Substitutions in a minibinder against a PadR family regulator

The target is a PadR family DNA-binding transcriptional regulator from Bacteroidota.

Target sequence: MSSSKLLKGSLATIVLRLLEENDRMYGYEITQKVKELTAGEFKITEGALYPTLHKLEAEGLLTTETQPVDGRVRKYYSLTKEGNAAARSKVTELEEFIISLQKVLNPKLGLG

Starting binder: EVKEIEFTSGPDFVAWELYNEEKGISLILWRYNNGTYGVLVFYKDDNDIPSLIYEVEVDSEEEFEEAKKKAFKLAFEQ

The predicted pose of the binder on its target:
Amino acid sequence: MSSSKLLKGSLATIVLRLLEENDRMYGYEITQKVKELTAGEFKITEGALYPTLHKLEAEGLLTTETQPVDGRVRKYYSLTKEGNAAARSKVTELEEFIISLQKVLNPKLGLG
Amino acid sequence: EVKEIEFTSGPDFVAWELYNEEKGISLILWRYNNGTYGVLVFYKDDNDIPSLIYEVEVDSEEEFEEAKKKAFKLAFEQ
């Protein structure tokens, strides 16, 4: 059983959280930030990231902007007003779920 | 000149990604459970910074097959 199952269920919330804390990001920045924050323990593939970003945009939670950079086109993602509200709600919900899950999966051992 | 194919899935989609390392071009194909499809082609420079080449979402398999052909040409035939 791999951590990718947990990541798949949480990726939308992770993206919303990162964009809440940063003004805007392009896709690679998102993958690198998760890698940094988790010391490499979680890897987000581009194949998981981009369909998630596109779905969030279709739901009205993200907006996109393209800008020319050195003769090429870069696509940035940022939260809509609805996305900011969703980020707060989804992050709280995930935190509560993680706490509940930890009680089931990693009960404190009575080492004392 | 080719490529790794990597399969991935999310809560409501499956996706495939291919990377042409010689050209620095990534191709991502996906299908949502609701019958919508996506295709994305982008260039990554030496610092892995992406630049958009081609992007489409479509809602038929026929359109998806056409978009895939175009994306493969952009990623692998030039």

All structures and binding outcomes here are predictions drawn from a modeled interface, and none is measured.

Q: The starting binder is the first reference, the design to beat. Its T8 rests on target G47, and its D12 forms a salt bridge with target K55. What does T8N+D12S do?

A: Predicted affinity falls. Neither new residue keeps a steady contact, and binder A15 also leaves target G47. Losing the charge pair probably contributes.

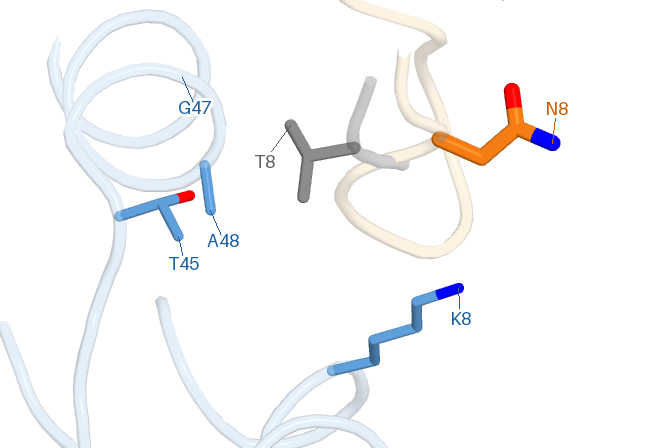
T8N is shown with the old side chain gray, the new one orange, and target K8, T45, G47 and A48 blue. In every panel, a dashed line is a polar contact in that particular model; the text follows the consensus of the predictions, so the two can differ.

Q: Binder A15 lies against target G47, while binder Y32 touches target P51 and K55 and hydrogen-bonds to the proline's backbone. How does A15D+Y32T fare?

A: It is predicted to weaken binding greatly, and no reliable complex emerges. Aspartate may bury a charge, and threonine probably lacks tyrosine's reach.

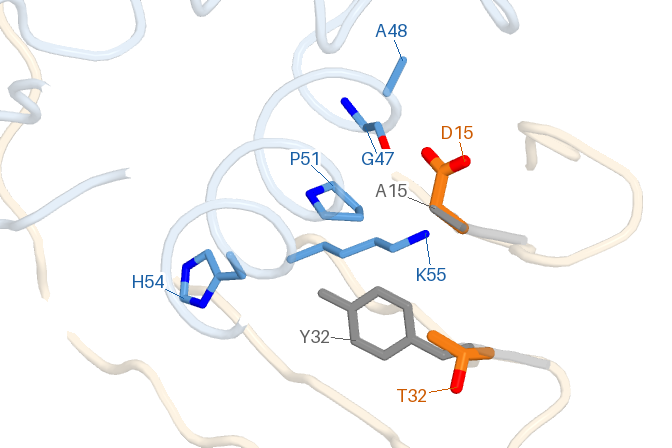
A15D+Y32T is overlaid on the reference pose near target G47, P51 and K55.

Q: The next step is F13V+D45E. The binder's F13 covers target A48 and P51, and its loop residue D45 grazes target R72. What happens?

A: By the model, this variant is far less likely to bind. Its placement is uncertain, but valine may be too small to cover that nonpolar patch of helix.

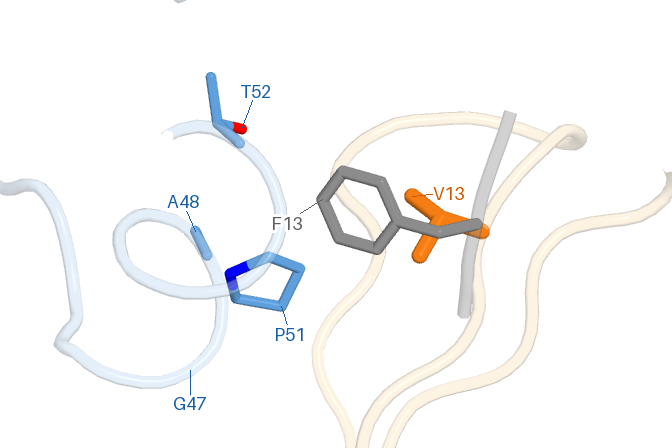
F13V appears beside target G47, A48, P51 and T52.

Q: What about F13M+Y32I+D45N, which replaces the binder's rings on target A48, P51 and K55, along with its aspartate near target R72?

A: Predicted affinity falls sharply. The binder shifts, bringing M13 onto target Y50 and I32 onto target E46 and Y50. Its N45 has no steady partner, and its T8, D12 and D48 lose their packing. The original rings may help hold the sheet in position.

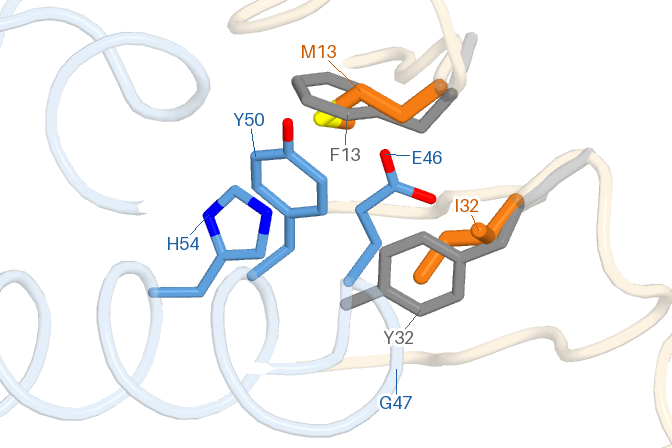
F13M+Y32I is shown near target E46 and Y50, with the old binder overlaid on the new pose.

Q: Binder S9 only brushes target K8, whereas binder W30 lies against target P51 and H54. What follows from S9F+W30A?

A: A large drop in predicted affinity follows, with no dependable pose. Removing the broad indole probably leaves a hollow in the interface, though the added phenylalanine could also interfere.

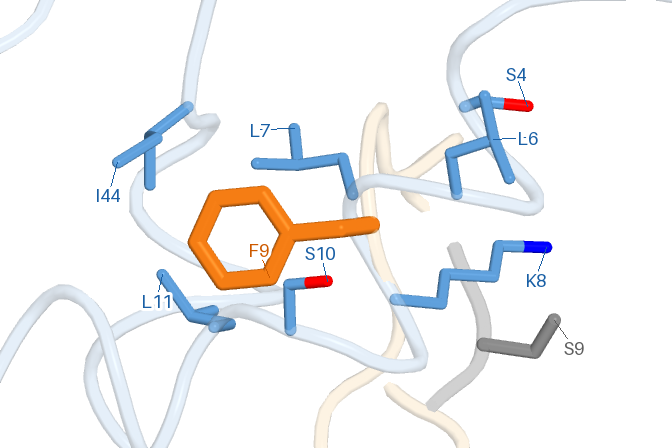
S9F is overlaid on the reference pose near target L7, K8 and L11.

Q: Binder D12 pairs with target K55, binder E55 pairs with target K75, and both E55 and binder E57 hydrogen-bond to target H54. How does D12N+E55Q+E57D compare?

A: The model rates it much less likely to bind and cannot place it with confidence. Neutral amides cannot form salt bridges with the lysines, which may explain the loss.

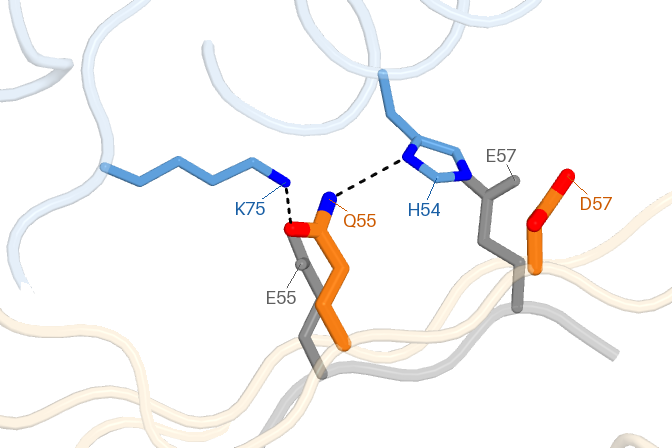
E55Q+E57D is drawn with target H54 and K75.

Q: A15V+I49V+E55S alters the binder's alanine on target G47, its loop isoleucine on target Y26 and R74, and its glutamate at target H54 and K75. What results?

A: Predicted affinity falls steeply, leaving no trustworthy pose. Valine may crowd target G47, and serine gives up the charge that pairs with K75, but this step cannot separate the effects.

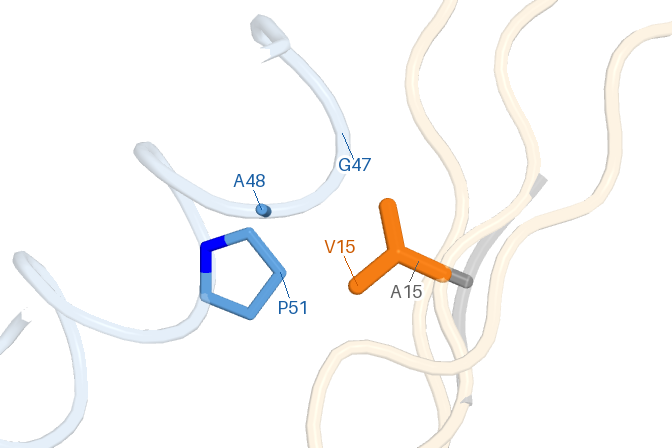
A15V is superimposed on the reference pose beside target G47, A48 and P51.

Q: Binder E17 sits near the like-charged target E46 and hydrogen-bonds to the backbone of target G47. Binder Y43 hydrogen-bonds to target R72. What does E17F+Y43W bring?

A: The pair is predicted to weaken binding. F17 leans on target E46 and W43 on R72, but both hydrogen bonds vanish, as does binder A15's contact with G47. Those losses seem to outweigh any relief from charge repulsion.

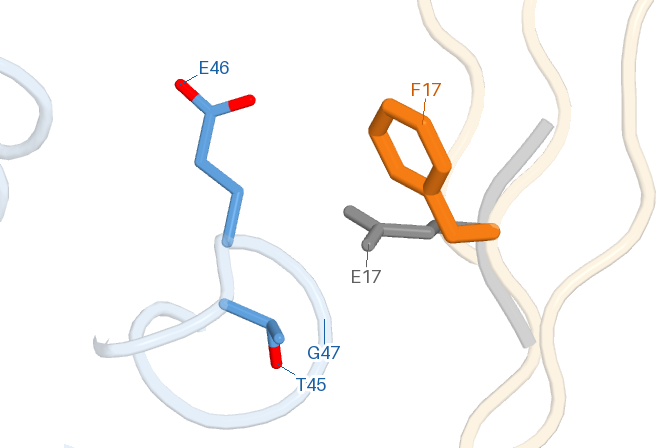
E17F is shown against target T45, E46 and G47.

Q: The binder's F42 contacts target E46 and Y50, and its D48 touches target Y28. What is the effect of F42W+D48V?

A: Binding becomes less likely, by the model. W42 keeps the same partners, V48 has no lasting contact, and binder I49 moves from target Y26 to V69 and D70. The larger ring apparently adds too little to offset the rearranged loop.

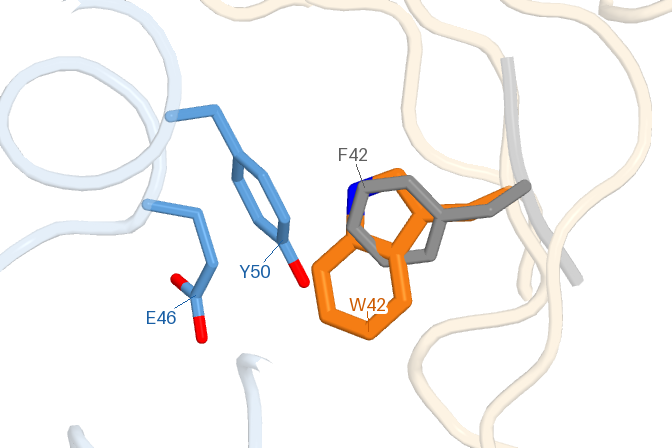
F42W appears with target E46 and Y50.

Q: F42L+S51E replaces that same phenylalanine and the binder's loop serine, which rests on target R72. How does it do?

A: Predicted affinity falls. Both positions keep their partners and binder L52 gains target K75, but binder I28 loses target G47 and Y50, and binder A15 loses G47. Leucine may support the neighboring packing less well than a flat ring.

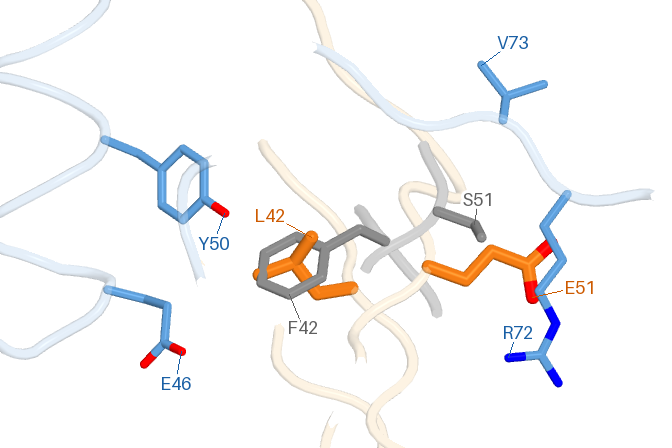
F42L+S51E is drawn among target E46, Y50, R72 and V73.

Q: In the binder, T8 touches target G47, G10 has no steady partner, and I49 lies on target Y26 and R74. What comes of T8I+G10W+I49E?

A: Together they are predicted to weaken binding. W10 reaches target L7, K8 and G9, and E49 forms a salt bridge with target R74. However, I8 only skims target K8 and T45, and binder A15, F42 and Y43 lose packing on G47, Y50 and R72, respectively. The new contacts seem not to repay those losses.

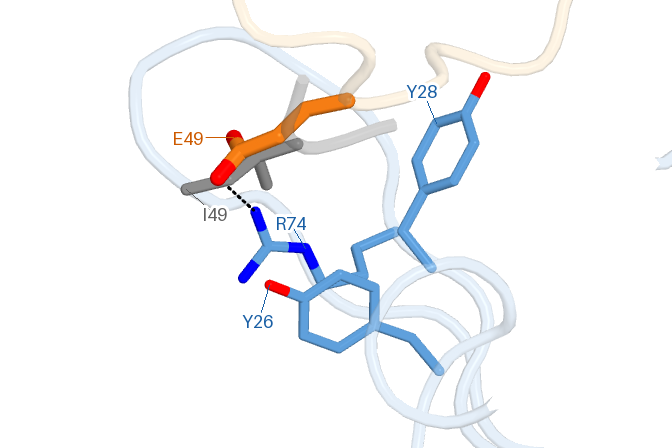
I49E is shown beside target Y26, Y28 and R74.

Q: What happens with S9E+S51V+E55K, at binder positions that respectively graze target K8, touch R72, and bond to H54 and K75?

A: The variant is far less likely to bind, by the model, and finds no convincing pose. A lysine facing target K75 would turn attraction into repulsion, a plausible cause although it is not tested alone.

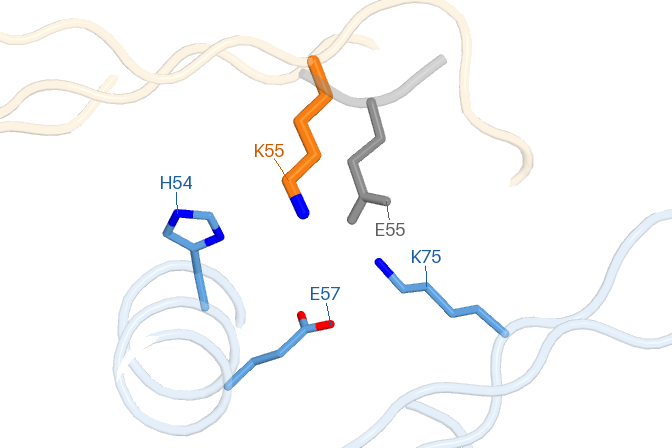
E55K appears with the target's H54, E57 and K75.

Q: D48L+E55L+E57T replaces the binder's acids at target Y28 and around target H54 and K75. Where does predicted affinity go?

A: It falls a long way, and the binder's position is unresolved. Every variant lacking binder E55 has fared this badly, suggesting that its salt bridge and hydrogen bond matter, though each carries other substitutions.

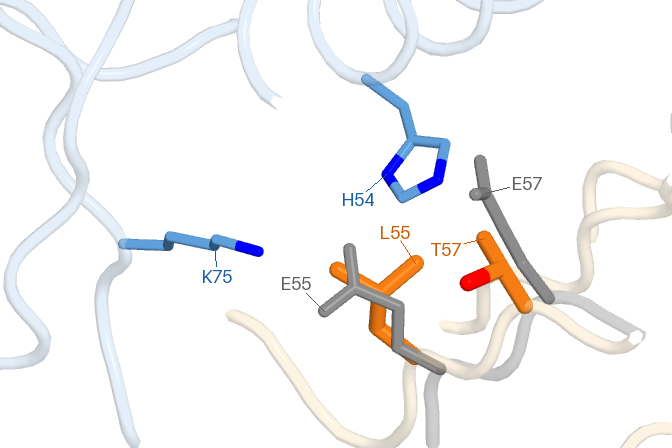
E55L+E57T is shown facing target H54 and K75.

Q: On adjacent binder strands, I28 contacts target E46, G47 and Y50, and L40 also meets Y50. How does I28Y+L40F turn out?

A: It is predicted to weaken binding severely, with no credible complex. These positions already lie against the target, so there may be no room for the added rings.

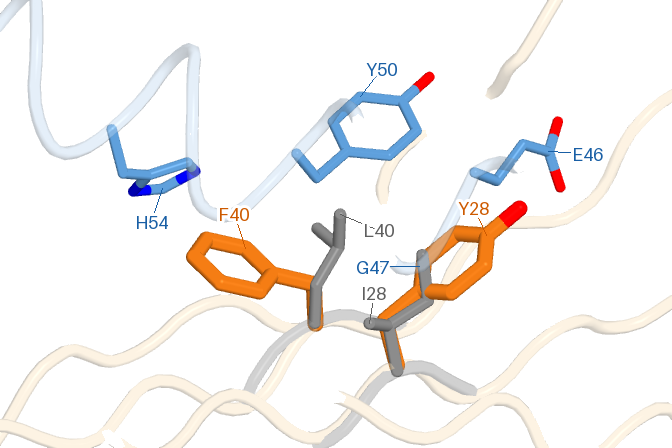
I28Y+L40F is laid over the reference pose near target E46, G47, Y50 and H54.

Q: Binder E6 lightly touches target T45, and binder P50 nestles against target Y26 and Y28. What does E6A+P50L change?

A: Predicted affinity falls greatly. A6 makes no steady contact, and L50 meets target Y50 in place of the proline's partners. A longer side chain may fit this loop poorly, although the contacts alone do not explain so large a drop.

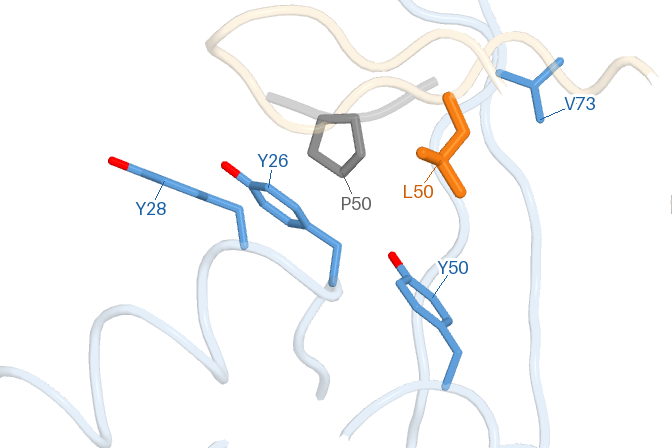
P50L is drawn with target Y26, Y28, Y50 and V73.

Q: The reference is still the starting binder, whose S26 just reaches target E46 and whose E57 hydrogen-bonds to target H54. What does S26K+E57T do?

A: Predicted affinity rises, and this variant becomes the reference. K26 forms a salt bridge with target E46, T57 only grazes H54, and binder I49 takes over from D48 on target Y28. The new charge pair is a likely source of the gain, though it is not isolated. The hydrogen bond from binder E57 appears dispensable, so the earlier loss with E57T more probably reflects its companion substitutions.

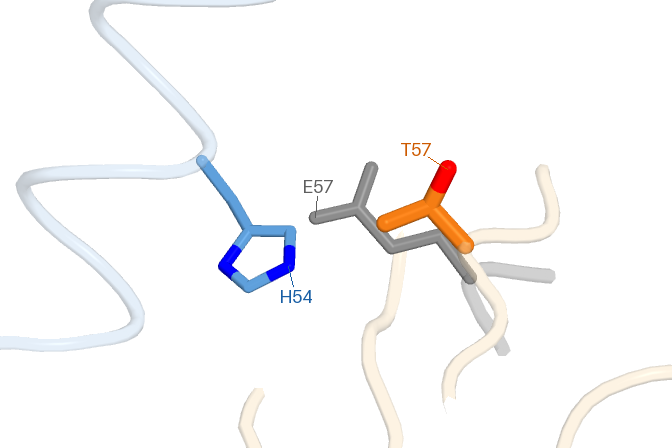
E57T is shown next to target H54.

Q: With S26K+E57T carried forward, binder G10 still lacks a steady partner, and binder I49 and P50 both lie on target Y26 and Y28. How does G10M+I49P+P50G fare?

A: It is predicted to strengthen binding and becomes the reference. M10 settles against target K8, L11 and A48, P49 keeps target Y28, and G50 only brushes the nearby tyrosines. Binder T8 gains a hydrogen bond to target T45, the backbone of binder S9 bonds to K8, and binder D45 pairs with target R72, while binder L52 loses packing on target V73.

Flexible methionine may fit where the tryptophan tried earlier is too bulky, and the proline and glycine may let the loop bend differently. Their separate contributions are unknown.

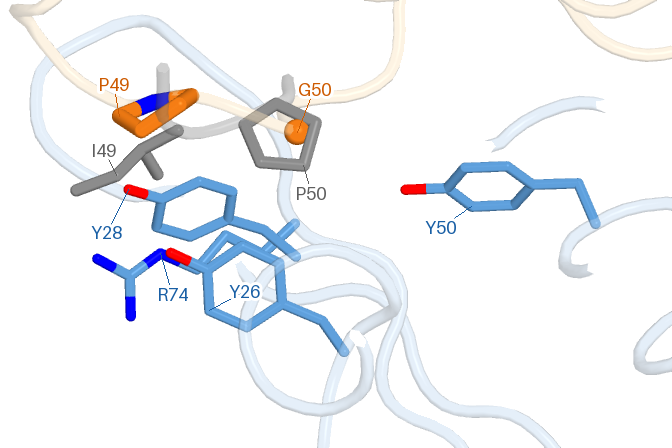
I49P+P50G appears beside target Y26, Y28, Y50 and R74.

Q: Which design is best overall?

A: The one carrying G10M+S26K+I49P+P50G+E57T has a confidently modeled interface and predicted affinity far above that of the start.

Final binder: EVKEIEFTSMPDFVAWELYNEEKGIKLILWRYNNGTYGVLVFYKDDNDPGSLIYEVTVDSEEEFEEAKKKAFKLAFEQ

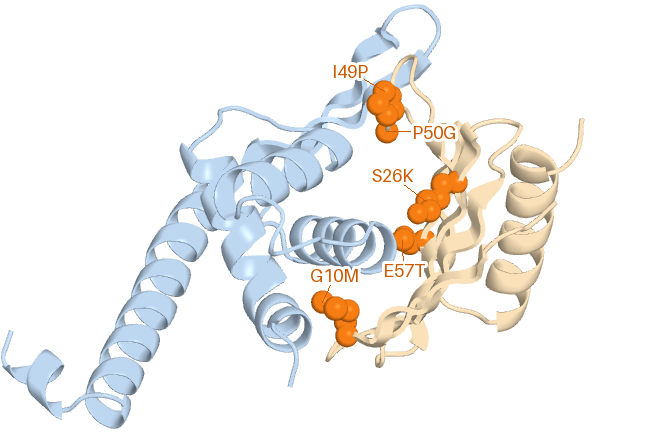
The final complex shows the target in pale blue, the binder in pale orange, and the substituted side chains as orange spheres.

Q: What does this target want from a binder?

A: The predictions favor a sheet fitted closely to the target's helix from E46 to K55. The binder's aromatic F13, W30 and Y32 surround target P51, its small A15 faces G47, and its hydrophobic I28, L40 and F42 meet Y50. Methionine at binder position 10 extends this surface to target K8, L11 and A48.

Around that core, they favor complementary charges: binder K26 and K44 for target E46, and binder D12, D45, D48 and E55 for target K55, R72, R74 and K75, respectively. In the preferred loop, binder P49 rests on target Y28 with glycine following it, and binder L52 makes a backbone hydrogen bond with target V73.

The predictions argue against shrinking the core aromatics, enlarging binder positions 15, 28 and 40, removing the acids at 12 and 55, or trading E17's hydrogen bond for bulk. Because every step combines substitutions, these preferences remain inferences about the individual positions.